# A minibinder at the tyrosine loop of a bacterial BRCT domain

A tyrosine on a surface loop, with basic side chains nearby, distinguishes the binding site of the target, a BRCA1 C Terminus (BRCT) domain-containing protein from Carnobacteriaceae. The binder is a helical design of 86 residues. All structures and changes in binding described here are computed, and none is confirmed by measurement.

Target sequence: MIRNKTVVFTGTLSSMTRKQAQTLVRSLGGQIQYGVSKKTTILVIGRSNFNLFEQDHRSLKLKYAEELQDKGVPLKKMGEEEFIKLAIAQLQSKLNE

Starting binder: SKRALRFAFREKFLDLLDYVIDLITMVRRSESLSRREKRRSIASLRRFFRSKARKIKRKARIFLGGDANLGSDDDEEEELEEFLRQ

Co-folded model of the target and the binder:
């Protein structure tokens, strides 16, 4: 459920723009942050091209998110498909009320 | 196709944005940098973002011409500025 979650996006989604995804999260009662923090509960991972900046092959957001998980922060990583399924499930739940 | 190229350029913009936000987050978390050093580092990262964003925009115009969606460029810069206000 996205309600009351703090969501950070990384990379590029194939089905929607980042602005559209952020608006969807807010509409479902979630909060948006632009960088990972101790308050982050969901990190949505899209596609990225690490060769663009000759950096570590993994996102710095992913590195920090993994550090927080190792410290016991209840942060969940997910892909675009899982994110969309979560939003659909929340909307379906409203229909059954 | 032009749709694939547009997607690739949007991916480049978001990768740049994500990278800069992550570096600023690391700077903000630092316990060894003074407040003034943090401000200088963040200012440098903003300049870096703008410089790289301009290069990506120029390439997009070369490959896409008038079909380049320059409005999406502004969305990423807007997101950076909103992040900095936090």
């Amino acid at each position: 459920m996205i309600r009351n979650k703090t969501v950070v996006f990384t990379g590029t989604l194939s089905s929607m723009t980042r602005k559209q995804a952020q608006t969807l999260v807010r509409s479902l009662g979630g909060q948006i942050q632009y960088g990972v923090s101790k308050k982050t509960t969901i990190l949505v991972i899209g596609r990225s091209n690490f060769n663009l900046f000759e950096q570590d092959h993994r996102s710095l957001k992913l590195k920090y998110a993994e550090e927080l998980q190792d410290k016991g922060v209840p942060l969940k990583k997910m892909g675009e498909e899982e994110f969309i399924k979560l939003a659909i499930a929340q909307l379906q739940s409203k229909l059954n009320e | 196709s032009k749709r694939a190229l547009r997607f690739a350029f949007r991916e480049k913009f978001l990768d740049l944005l994500d990278y800069v936000i992550d570096l600023i987050t690391m700077v903000r978390r630092s316990e060894s940098l003074s407040r003034r050093e943090k401000r200088r580092s963040i200012a440098s990262l903003r300049r870096f973002f703008r410089s790289k964003a301009r290069k990506i925009k120029r390439k997009a115009r070369i490959f896409l011409g008038g079909d380049a969606n320059l409005g999406s460029d502004d969305d990423e810069e807007e997101e950076l500025e909103e992040f900095l206000r936090q």

The binder's helix 1 crosses the site from target Thr12 to Tyr64, while helix 3 rests against the tyrosine, Tyr34. Each round mutates the parent sequence, meaning the best design so far, and is judged against it.

## The middle of helix 1

In round 1, D18Y in the binder is predicted to disfavor binding strongly. Asp18 hydrogen-bonds to the backbone of target Gly11 and forms salt bridges with target Arg18 and Lys61. A bulky, neutral tyrosine cannot pair with those charges, which may be why the variant has no reliable bound structure.

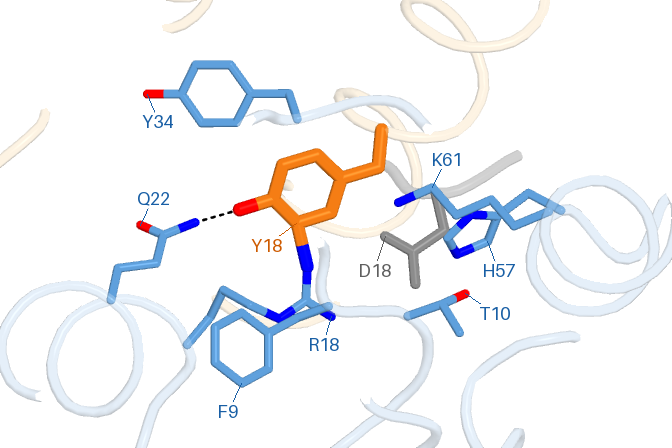
D18Y, with the old side chain in gray, the new one in orange and target residues, including Arg18, Tyr34 and Lys61, in blue. Throughout, dashed lines are the polar contacts of just the one model drawn; the text follows the consensus of the predictions, so the two can differ.

In round 2, the binder with M26F is expected roughly to match the parent sequence, which is retained. Met26 lies against target Leu60, whereas phenylalanine finds no lasting partner. Binder Thr25 gains contact with target Tyr64, perhaps offsetting losses that include Asp18's salt bridge to target Lys61.

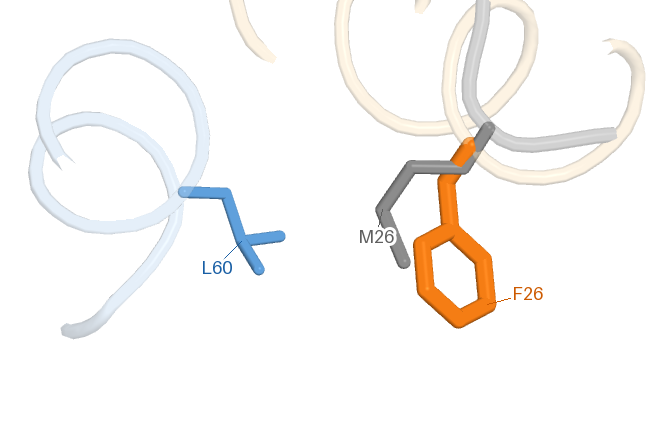
M26F beside target Leu60.

In the round 3 model, D18H with L23M appears to leave the binder much worse at binding. It cannot be placed with confidence. Leu23 only grazes target Leu60, so the lost Asp18 carboxylate is the likelier cause, although the mutations are not separated.

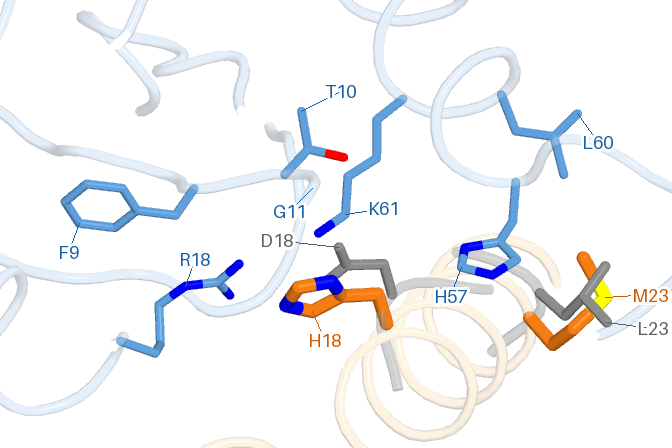
D18H and L23M with target Gly11, Arg18, Leu60 and Lys61.

## The contact faces of helices 1 and 3

Relative to the parent sequence, L23E with E79L in round 4 seems to leave predicted complex formation about the same, and neither is kept. Glu23 makes no stable contact. Leu79 still touches target Arg18 and Tyr34, but lacks glutamate's salt bridge to Arg18 and hydrogen bond to target Gln22. Elsewhere, binder Glu78 pairs with target Lys19, while binder Arg29 releases target Glu67.

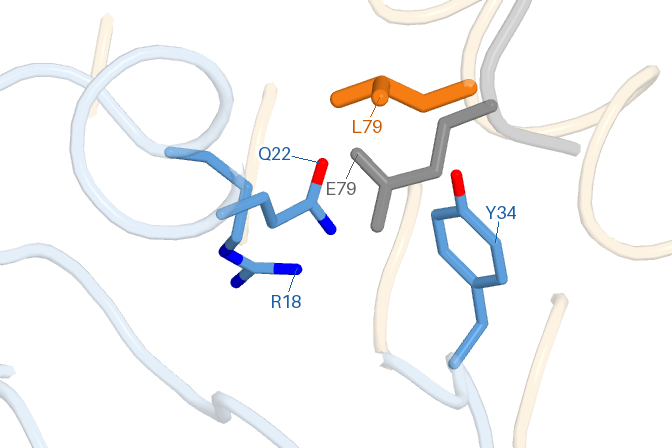
E79L with target Arg18, Gln22 and Tyr34.

When D15S and Y19F are introduced in round 5, the modelled complex is weaker. Asp15 skirts the target loop around Ser48, and Tyr19 rests on target Phe53 and Leu60. The variant loses a charge and a hydroxyl, but its placement is too uncertain to show which matters.

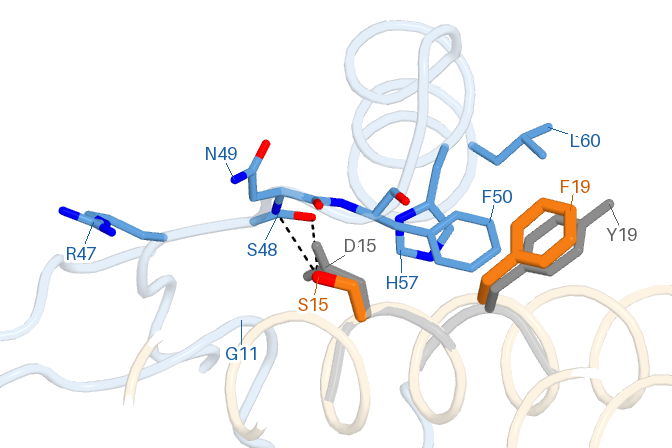
D15S and Y19F with target Ser48, Asn49, His57 and Leu60.

The computed binding outcome for D18P with R29L in round 6 is a large loss. No dependable pose emerges. Proline removes Asp18's charge and probably distorts helix 1, while leucine cannot reproduce Arg29's salt bridge to target Glu67.

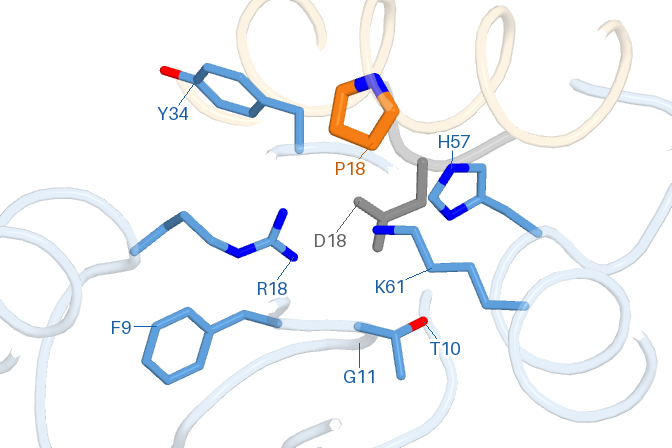
D18P with target Gly11, Arg18 and Lys61.

In round 7, E79W on helix 3 is predicted to favor binding, and it enters the parent sequence. Tryptophan exchanges glutamate's polar bonds for packing across target Arg18, Lys19, Gln22 and Tyr34. Its broad ring plausibly suits both the tyrosine and the aliphatic stems of the basic residues. Binder Asp18 also gains a hydrogen bond to target Thr10.

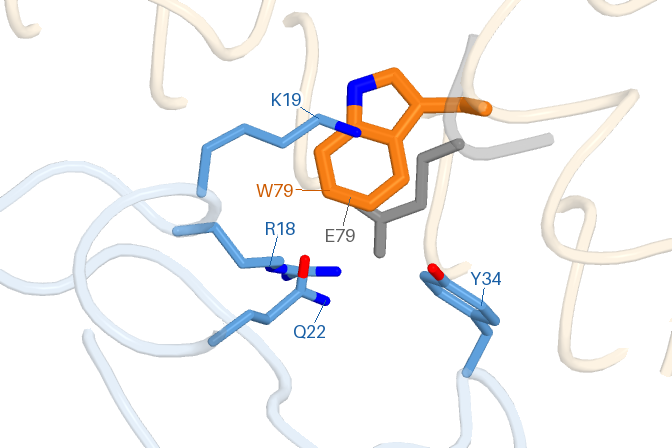
E79W with target Arg18, Lys19, Gln22 and Tyr34.

## Helix 2, the acidic side chains and the C-terminus

In round 8, the binder with K52Q is expected to fall far short of the parent sequence. Neither side chain at this helix 2 position holds a target contact. Binder Asp73 loses its hold on target Thr17 and Arg18, but nothing local explains the result.

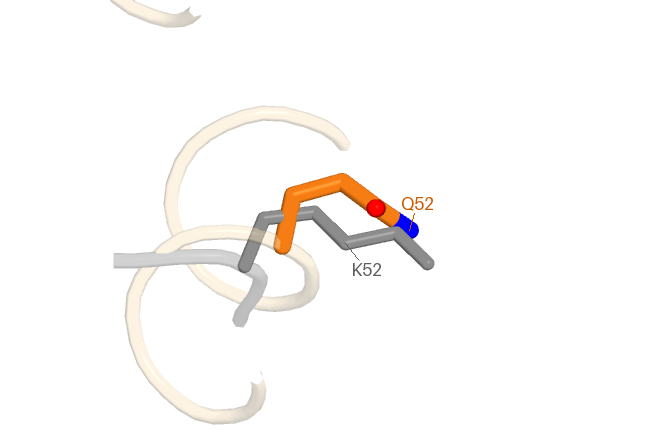
K52Q, with no target residue close enough to be drawn.

In the round 9 model, D15S with W79E appears to leave the binder far poorer at binding. In the current parent, Asp15 hydrogen-bonds to target Ser48 and the Asn49 backbone, and the shorter serine makes neither bond. The reversion also undoes round 7, so both mutations may contribute.

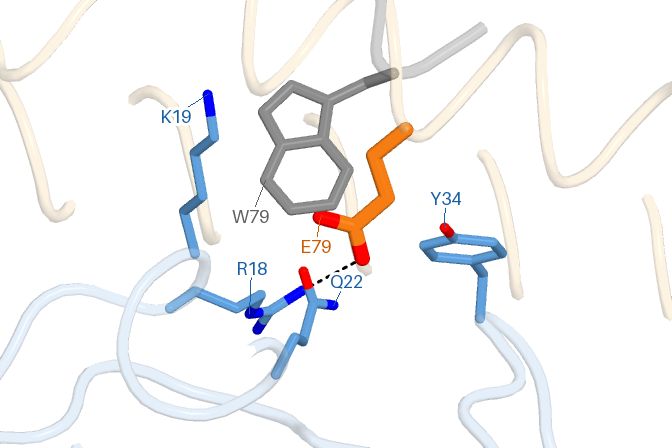
W79E with target Arg18, Lys19, Gln22 and Tyr34.

Compared with the parent sequence, E82D in round 10 seems to disfavor predicted complex formation sharply. Aspartate preserves the hydrogen bond and packing with target Tyr34 but loses the salt bridge to target Lys19. Being one methylene shorter, it probably cannot reach both.

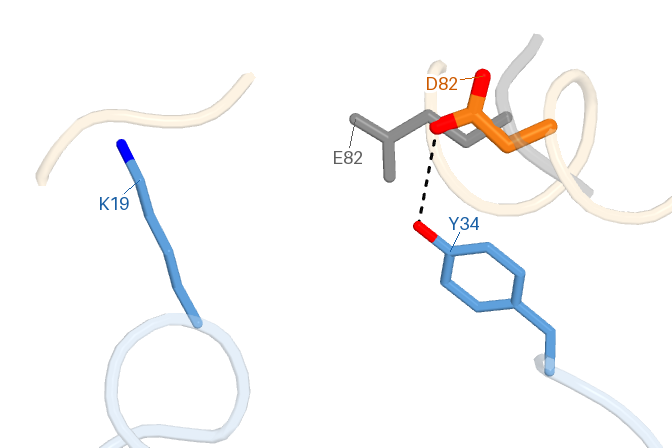
E82D with target Lys19 and Tyr34.

When round 11 introduces D22Q and W79E, the complex is predicted to be weaker. Gln22 gives up a salt bridge to target Lys61 for a hydrogen bond to the target's Val36 backbone and wider packing. Losing the tryptophan could by itself account for the decline, leaving glutamine's effect unclear.

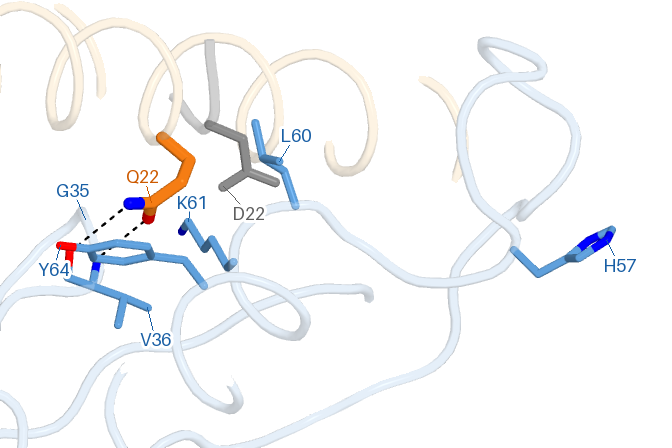
D22Q with target Val36, Leu60, Lys61 and Tyr64.

For Q86M in round 12, the computed outcome is a large loss of binding. The binder's terminal glutamine hydrogen-bonds to the backbone of target Ile32 and Tyr34. Methionine merely lies against Tyr34, suggesting that this position needs polar bonds as well as bulk.

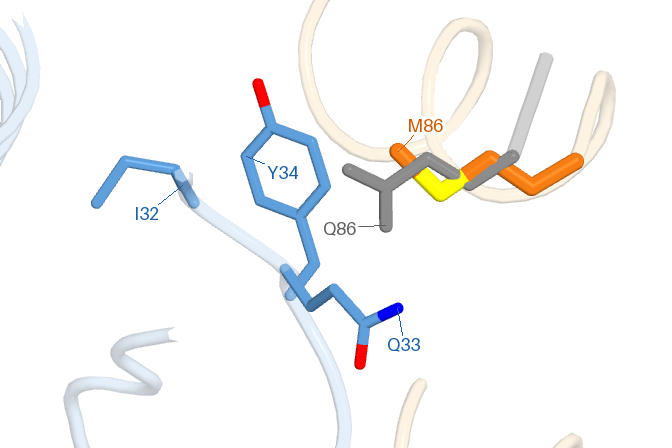
Q86M with target Ile32, Gln33 and Tyr34.

## The length of helix 1 and its neighbors

In round 13, D22E with R29E is predicted to disfavor binding severely. Asp22 pairs with target Lys61 and Arg29 leans on target Tyr64, but the variant has no trustworthy pose. Glu29 may be repelled by target Glu67, and the longer Glu22 may fit poorly.

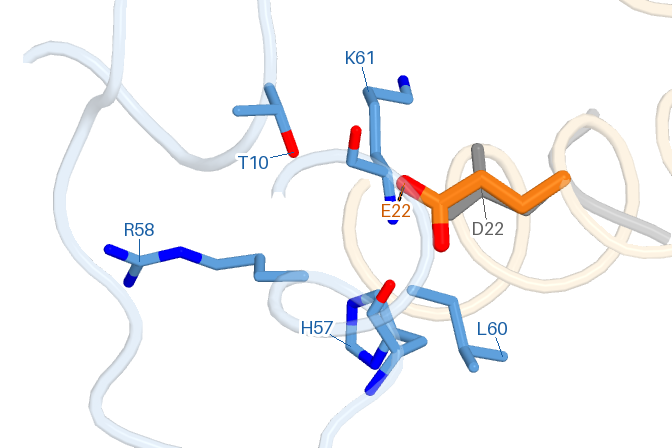
D22E with target His57, Leu60 and Lys61.

In round 14, the binder with E11V and D22G is expected to outbind the parent sequence, and both mutations are carried forward. Valine keeps glutamate's contact with target Thr12 and adds Ser48 and Asn49, so a compact nonpolar group may suit these loops. Gly22 surrenders the salt bridge to target Lys61 and only brushes Leu60. Binder Arg10 also gains hydrogen bonds to the target backbone at Leu13 and Met16. Neither mutation can be credited alone.

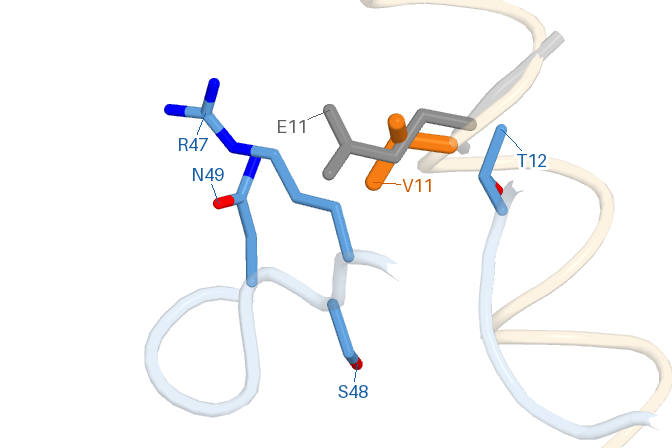
E11V with target Thr12, Arg47, Ser48 and Asn49.

In the round 15 model, L17V with K52Q appears to leave the binder better at binding, and the pair joins the parent sequence. Position 17 scarcely reaches target Arg18 before or after, and Gln52 only just meets target Phe53. These contacts do not explain the gain. Since K52Q alone was strongly unfavorable in round 8, its effect probably depends on the surrounding sequence.

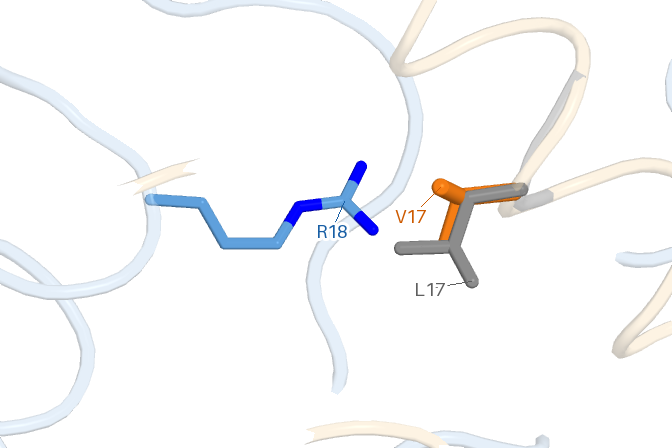
L17V beside target Arg18.

Against this parent, L14M with F83W in round 16 seems to disfavor modelled complex formation greatly. Met14 keeps leucine's contact with target Arg18 but loses Thr12. Trp83 leaves target Tyr34, as does binder Glu82, which suggests that the larger ring unsettles the end of helix 3. Either mutation could be responsible.

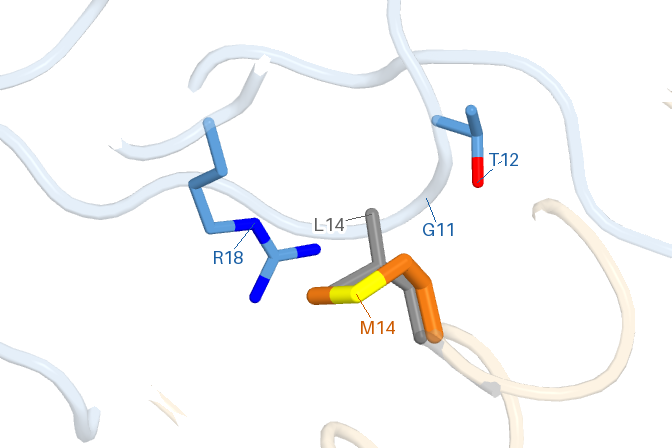
L14M with target Gly11, Thr12 and Arg18.

With F7E and I21L introduced in round 17, the predicted complex is far weaker. Phe7 covers target Thr12, Ser14 and Arg47, while Ile21 sits against target Tyr34 and Lys61. The variant cannot be positioned reliably, perhaps because of the lost aromatic surface, the altered branching or both.

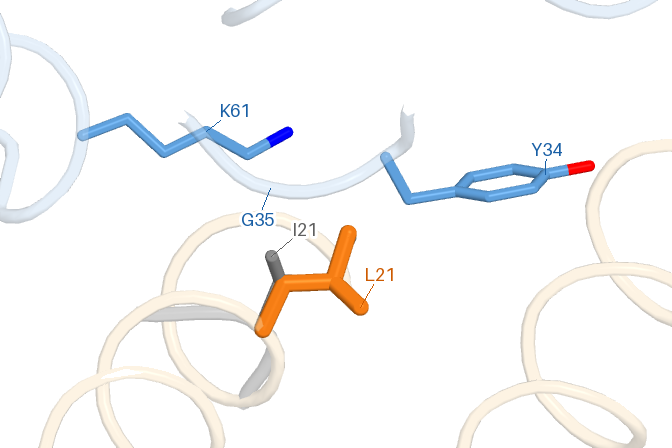
I21L, with the variant laid onto the earlier design's pose, near target Tyr34, Gly35 and Lys61.

The computed binding outcome for L23R with W79A in round 18 is a gain, and both are kept. Arg23 retains contact with target Leu60. Ala79 still touches target Tyr34, the tryptophan's only remaining partner in this parent. Binder Gln86 loses its bonds to the target backbone, but binder Ser72 meets target Thr17 and binder Asp75 forms a salt bridge with target Lys19. Alanine may let helix 3 settle differently, although its effect is not isolated.

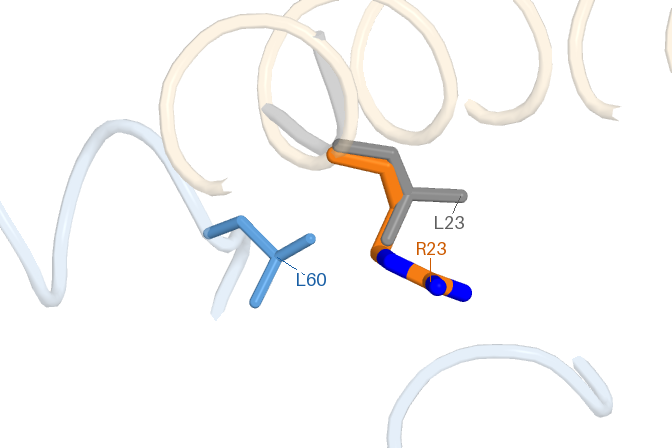
L23R beside target Leu60.

## The interface as a whole

The round 18 design is the best overall and is predicted to bind far better than the starting binder. It carries E11V, L17V, D22G, L23R, K52Q and E79A.

Final binder: SKRALRFAFRVKFLDLVDYVIGRITMVRRSESLSRREKRRSIASLRRFFRSQARKIKRKARIFLGGDANLGSDDDEEEALEEFLRQ

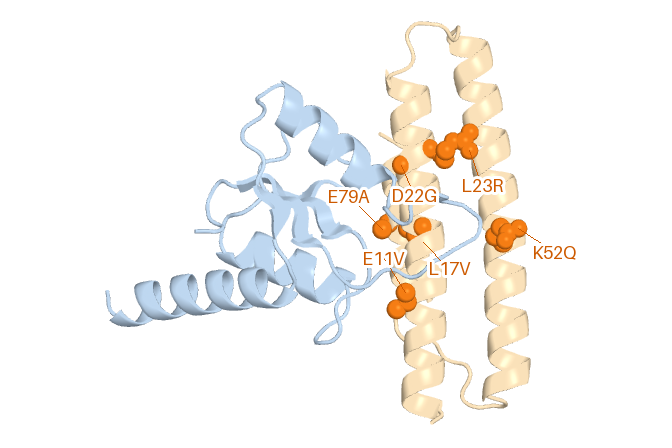
The whole final complex, with the target in pale blue, the binder in pale orange and side chains that differ from the start as orange spheres.

The predictions favor an aspartate at binder position 18, engaging target Arg18, Lys61 and the Gly11 backbone. Every variant that replaces it fares far worse. Around it, the favored helix 1 sets nonpolar Phe7, Val11 and Leu14 against target Thr12, and Asp15 hydrogen-bonds to the target's Ser48 loop. Binder Tyr19, Arg23 and Met26 cover target Leu60, and binder Arg29 reaches target Tyr64 and Glu67. Support for most of these rests on contacts and paired mutations.

At target Tyr34, the predictions favor packing from binder Ile21 and Phe83 and a hydrogen bond from Glu82. Position 79 is more flexible: tryptophan improves on glutamate, and alanine serves alongside L23R in the later background. The acid at position 22 is dispensable, at least together with Val11. The changes to avoid, by these predictions, are replacing Asp18, shortening Glu82 and exchanging Gln86 for methionine. Less certainly, they also include serine at 15, glutamate at 7 or 29, and a larger ring at 83.